The target is a thioredoxin-like fold domain-containing protein.

Target sequence: MNNVSPEQFLQLAEDFKEVTPSEADRVLQEGDEKPVVVFFGRETCPYCRKFIPKLHNVTQKHDILVHFVHSGHPDYQEEIAQVRDKYDVPTVPGLIVRTGDNITVRCDSSLSEEAIATLLQV

Starting minibinder sequence: SSRYEERNREAFLARYGPEGRELESLGRRDPAAGLRAAQAFQEILDENEASPANHDYIELLINSFRRRQ

Every structure here is a prediction, and every effect on binding is computed from those models rather than measured.

## Mutant 1: Ser2Pro and Tyr4Trp

We begin with two changes to the binder, Ser2Pro and Tyr4Trp, and together they score far below the starting design. Tyr4, in helix 1, originally lies against the target's Ala81, Arg84, Asp85 and Pro90, while Ser2, in the loop before it, only grazes Asp85. The mutant cannot be placed reliably on the target. A bulkier ring or a stiffer backbone could be responsible, but we cannot separate the two.

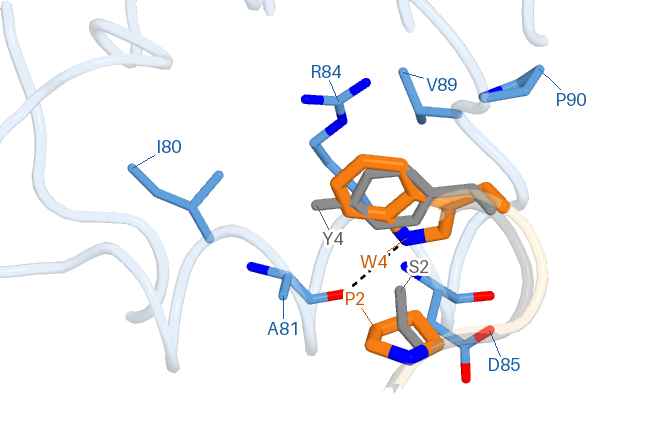
Tyr4Trp and Ser2Pro, with old side chains in gray, new ones in orange, and target residues, including Ala81, Arg84, Asp85 and Pro90, in blue. Dashes in these pictures mark polar contacts in a single prediction; only those that persist from model to model count as bonds in the text.

## Mutant 2: Tyr4Arg and Pro52Glu

Pairing Tyr4Arg with Pro52Glu is predicted to impair binding severely. Pro52, in helix 4, normally rests on the target's Tyr47 and Thr91, so two rings that pack against the target become flexible, charged side chains at once. No dependable complex emerges, plausibly because that packing is lost.

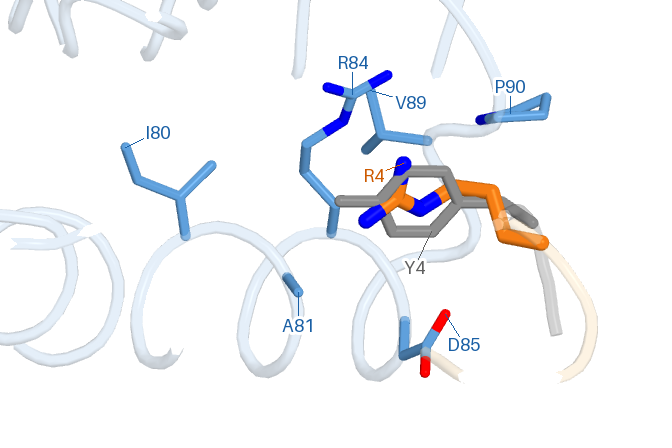
Tyr4Arg beside the target's Ala81, Arg84, Asp85 and Pro90.

## Mutant 3: Arg7Phe

Now take a single change in helix 1, Arg7Phe, which scores below the starting design. Arg7 makes only glancing contact with the target's Pro90, yet with phenylalanine there the binder's placement becomes uncertain. So faint a contact does not explain the loss.

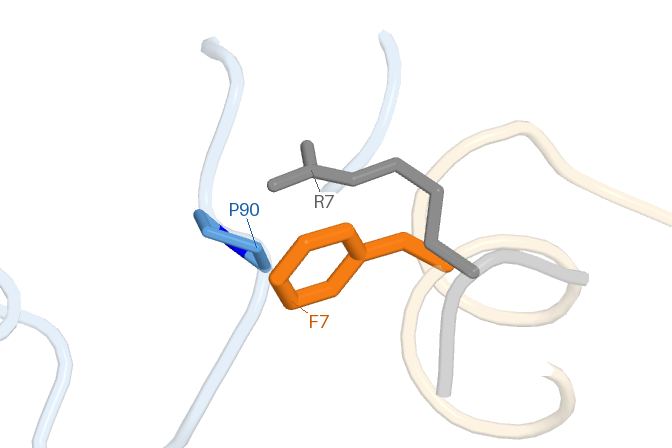
Arg7Phe near the target's Pro90.

## Mutant 4: Glu49Asn

With the loop change Glu49Asn, the design scores about level with the start. Glu49 makes a backbone hydrogen bond to the target's Tyr47, whereas Asn49 just brushes that tyrosine and the target's Met1. The negative charge at this position therefore seems dispensable. With nothing gained, the starting design remains the running best.

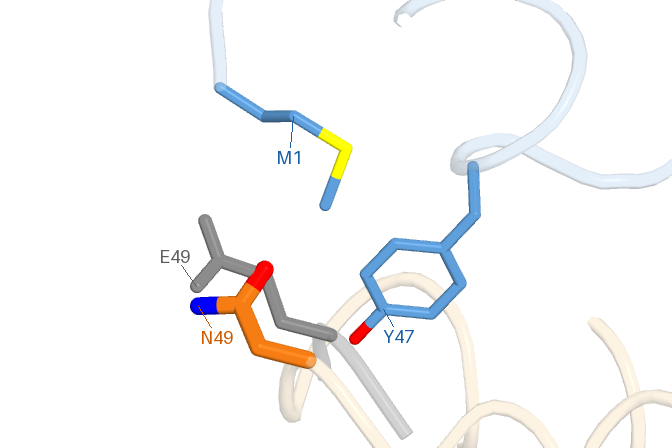
Glu49Asn with the target's Met1 and Tyr47.

## Mutant 5: His55Ile and Asn63Gln

Two changes in helix 4, His55Ile and Asn63Gln, score far below the running best. His55 sits against the target's Pro46 and Tyr47 and makes a backbone hydrogen bond to its Arg42. Asn63 touches and hydrogen-bonds to the target's Gln77. The mutant has no trustworthy bound arrangement. Branched isoleucine may fit poorly where a flat ring lay, although the longer amide at position 63 could contribute.

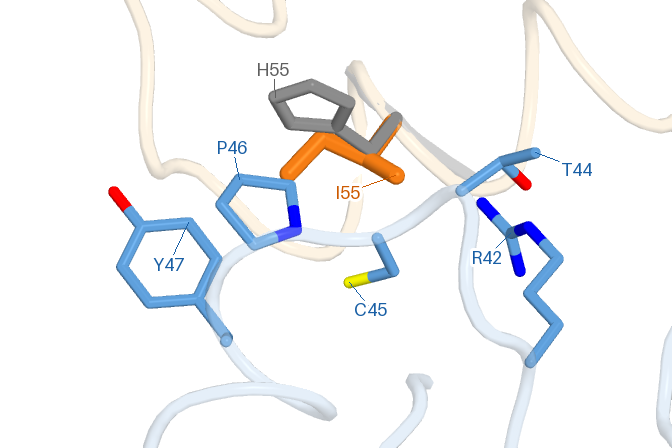
His55Ile, overlaid on the earlier design's pose, with the target's Arg42, Pro46 and Tyr47.

## Mutant 6: Glu5Gln

Back in helix 1, Glu5Gln is predicted to improve binding. Both glutamate and glutamine only skim the target's Ala81, so direct contacts offer no explanation. One possibility is electrostatic: glutamine keeps roughly the same shape but removes a negative charge from a stretch of binder that lies by the target's acidic Asp85. We carry Gln5 forward in the new running best.

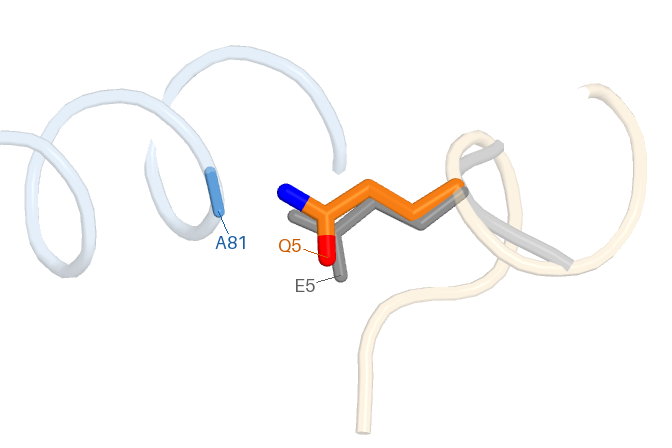
Glu5Gln next to the target's Ala81.

## Mutant 7: Tyr4Asp and Asn8Val

Next come Tyr4Asp and Asn8Val, which score far below the running best. Aspartate replaces the broad packing surface of Tyr4 with a negative charge that would sit near the target's Asp85. One helical turn along, valine has no side-chain donor to reproduce the hydrogen bond from Asn8 to the backbone of the target's Pro90. Either loss could explain why the model finds no convincing way to seat this binder.

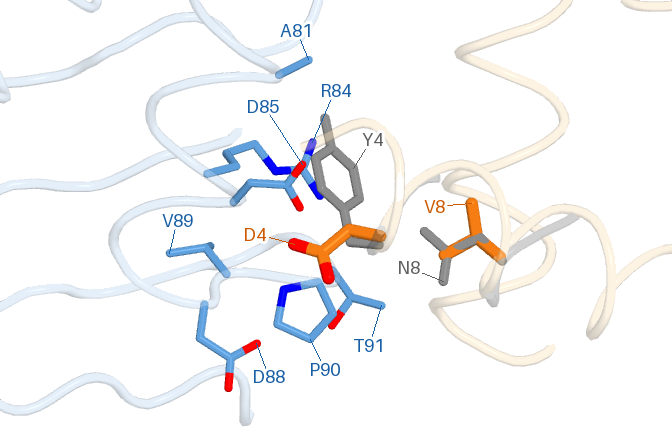
Tyr4Asp and Asn8Val, superimposed on the earlier design's pose, with target residues including Arg84, Asp85 and Pro90.

## Mutant 8: Ser2Thr and Glu59Ala

Combining Ser2Thr with Glu59Ala sharply impairs predicted binding. In the running best, Ser2 hydrogen-bonds to the target's Asp85. Glu59, in helix 4, lies along the target's Arg42, forms a salt bridge with it and hydrogen-bonds to the target's Thr44. The mutant's own contacts are too uncertain to read. Threonine keeps a hydroxyl while alanine discards the carboxylate, so Glu59Ala is the likelier cause, though it is never tested alone.

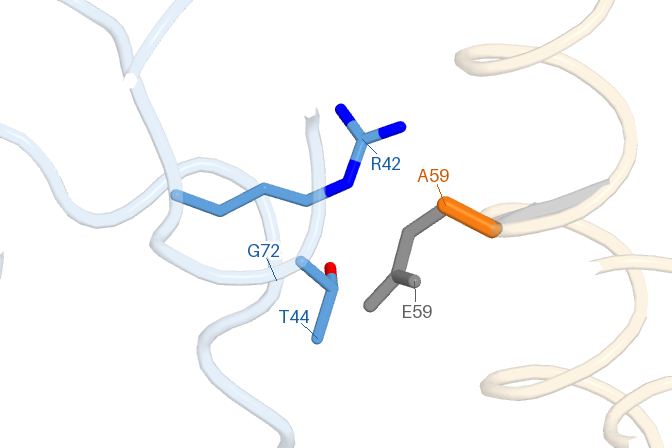
Glu59Ala, placed on the earlier design's pose, with the target's Arg42, Thr44 and Gly72.

## Mutant 9: His55Val and Asn63Gln

Here His55Val accompanies Asn63Gln, and the mutant scores far below the running best. Its position on the target is unresolved. Valine, like isoleucine, branches close to the backbone and probably cannot cover the target's Pro46 and Tyr47 as histidine does. Both of those mutants also carry Gln63, however, so neither isolates position 55.

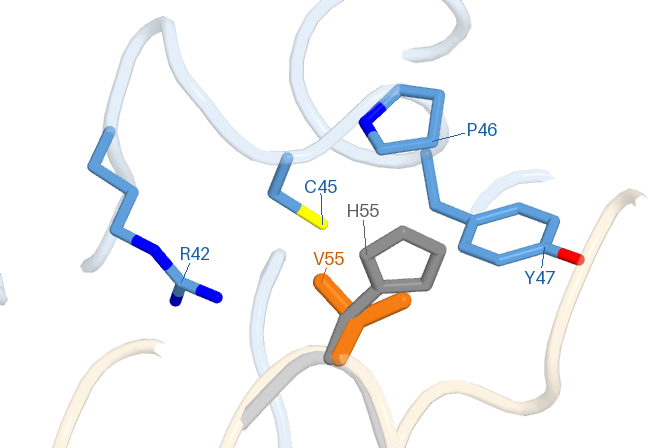
His55Val, overlaid on the earlier design's pose, beside the target's Arg42, Cys45, Pro46 and Tyr47.

## Mutant 10: Glu47Arg and Asn63Leu

The mutant carrying Glu47Arg and Asn63Leu scores above the running best. Leu63 gives up asparagine's hydrogen bond to the target's Gln77, but now nestles against both Gln77 and Gly72. Elsewhere, the binder's Arg3 gains packing against the target's Asp85. Binder position 47, in helix 3, has no lasting contact before or after. A nonpolar side chain may suit the patch by Gly72, though the charge reversal could also act at a distance. Both changes join the running best.

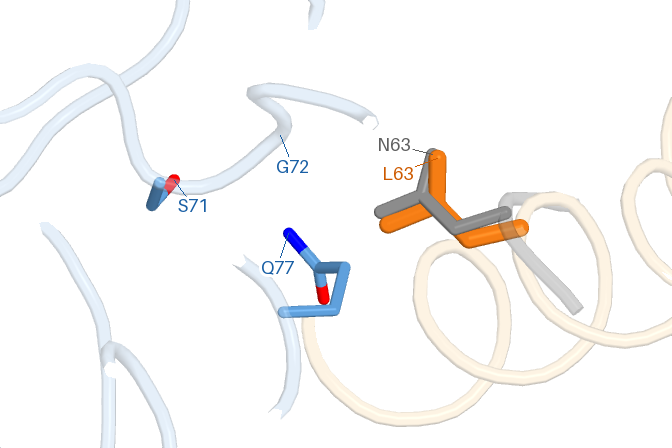
Asn63Leu with the target's Ser71, Gly72 and Gln77.

## Mutant 11: His55Met

On its own, His55Met is predicted to impair binding greatly. Methionine is unbranched and flexible, yet it too leaves the binder without a credible docking position. This time we can assign the loss to position 55. Hydrophobicity alone appears insufficient against the target's Pro46 and Tyr47, which may need histidine's flat, polar ring.

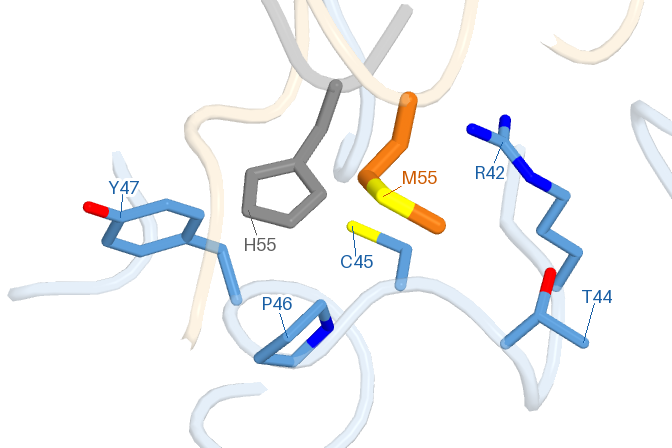
His55Met near the target's Arg42, Pro46 and Tyr47.

## Mutant 12: Ser2His and Asp46Phe

Together, Ser2His and Asp46Phe score far below the running best. His2 only grazes the target's Asp85, where serine made a hydrogen bond, and the binder's Arg3 loses its hydrogen bond to the Asp85 backbone. In helix 3, the binder's Asp46 lightly touched the target's Pro46, while phenylalanine finds no consistent partner. The thinner network around Asp85 is a plausible cause, but Phe46 may share the responsibility.

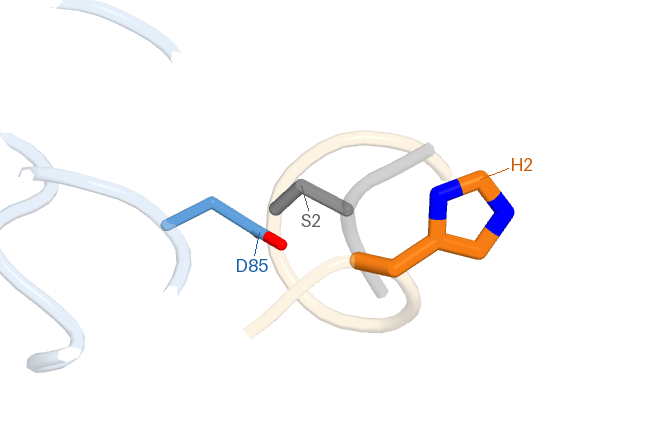
Ser2His beside the target's Asp85, with the old binder superimposed on the new pose.

## Mutant 13: Glu49Gly and Leu63Arg

Predicted binding is heavily impaired by Glu49Gly with Leu63Arg, and no well-defined complex forms in the model. Arginine brings a long, charged side chain to where leucine met the target's Gly72 and Gln77. Position 49 tolerated asparagine, so its lost charge is an unlikely cause, but glycine could loosen the loop that meets the target's Tyr47.

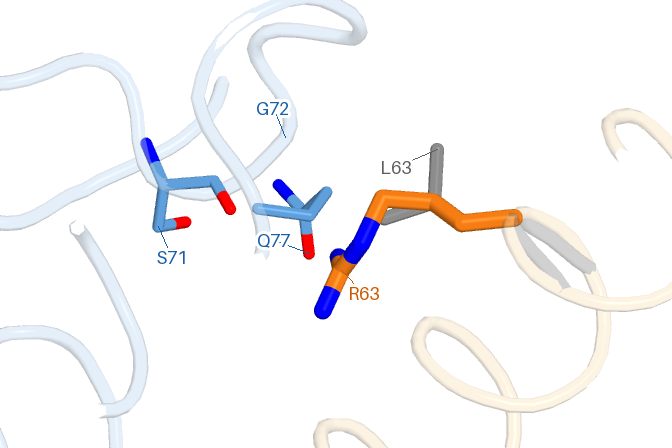
Leu63Arg, set onto the earlier design's pose, with the target's Ser71, Gly72 and Gln77.

## Mutant 14: Tyr4Trp and His55Val

When Tyr4Trp and His55Val appear together, the design scores far below the running best. Trp4 keeps tyrosine's packing partners and hydrogen-bonds to the backbone of the target's Ala81, though the backbone bond to Asp85 goes. The binder's Arg3 even gains a salt bridge with Asp85. Val55, meanwhile, retains the backbone hydrogen bond to the target's Arg42 but loses the packing against Pro46 and Tyr47. Given the methionine result, that loss is the stronger suspect.

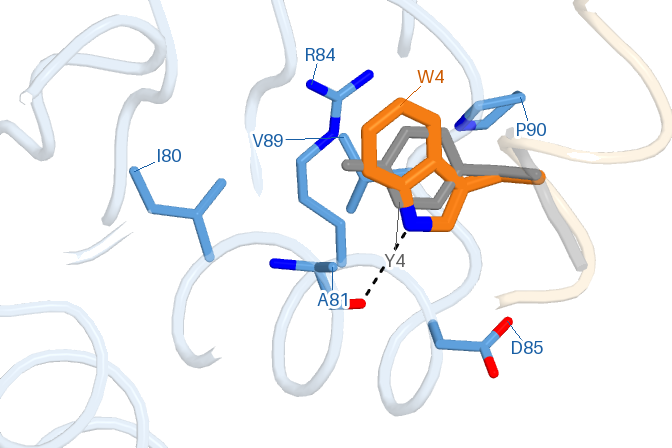
Tyr4Trp among the target's Ile80, Ala81, Arg84, Asp85, Val89 and Pro90.

## Mutant 15: Ser51Ile

A single loop change, Ser51Ile, is predicted to impair binding drastically. Ser51 has only a passing contact with the target's Tyr47, and the mutant cannot be positioned with any certainty, so contacts tell us little. Serine just ahead of a helix often caps it, and isoleucine might unsettle the start of helix 4, which carries Pro52 and His55.

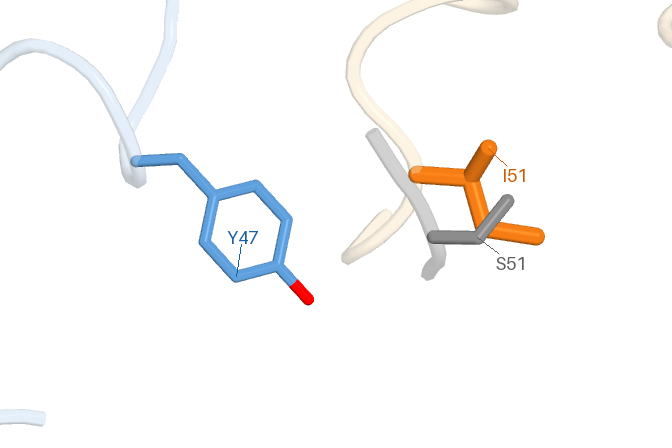
Ser51Ile next to the target's Tyr47.

## Mutant 16: Gly34Ala and Ile44Val

Within the binder's helix 3, Gly34Ala and Ile44Val score above the running best. Neither position keeps up a contact with the target, before or after, so the gain has no direct explanation at the interface. Alanine favors a helix more than glycine does and may steady the fold, while valine may adjust the binder's own packing. We keep both, without knowing which matters.

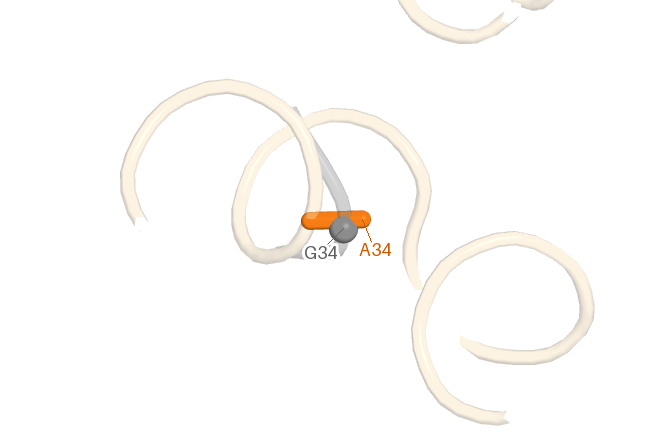
Gly34Ala, with no target residue near enough to be shown.

## What this target wants from a binder

The best design overall is mutant 16, which carries Glu5Gln, Gly34Ala, Ile44Val, Glu47Arg and Asn63Leu. It scores far above the start, and its interface is predicted with confidence.

Final sequence: SSRYQERNREAFLARYGPEGRELESLGRRDPAAALRAAQAFQEVLDRNEASPANHDYIELLILSFRRRQ

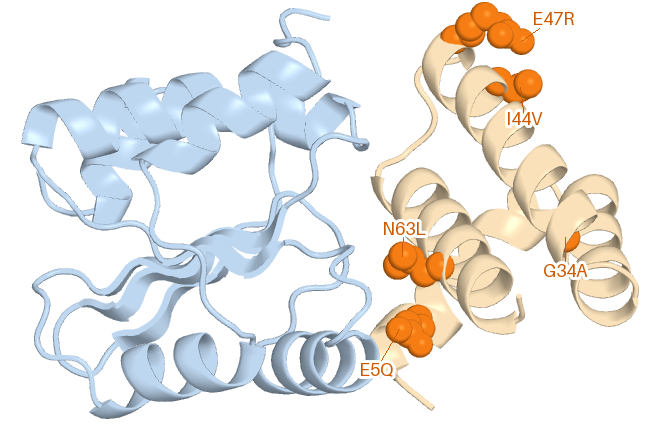
The whole final complex, with the target in pale blue, the binder in pale orange and side chains that differ from the start as orange spheres.

The predictions favor a binder that holds three patches. At the first, aromatic Tyr4 covers the target's Ala81, Arg84, Asp85 and Pro90. Hydrogen-bond donors surround it, with Ser2 and Arg3 reaching Asp85, and Asn8 reaching the Pro90 backbone.

At the second, around the target's Pro46 and Tyr47, the models favor the rings of Pro52 and His55. The preceding binder loop keeps a small serine at position 51 and offers backbone hydrogen bonds from Glu49 and Ala50.

At the third, the binder's acidic Asp56 and Glu59 pair with the target's Arg84 and Arg42, respectively, and nonpolar Leu63 lies against its Gly72 and Gln77.

The predictions argue against aliphatic replacements for His55, isoleucine at position 51 and phenylalanine at position 7. Less directly, since the evidence comes from paired changes, they discourage charges at binder positions 4, 52 and 63, and removing the polar contacts of Ser2, Asn8 or Glu59. They favor keeping the central contacts intact while refining the rim of the interface and the helices that support it.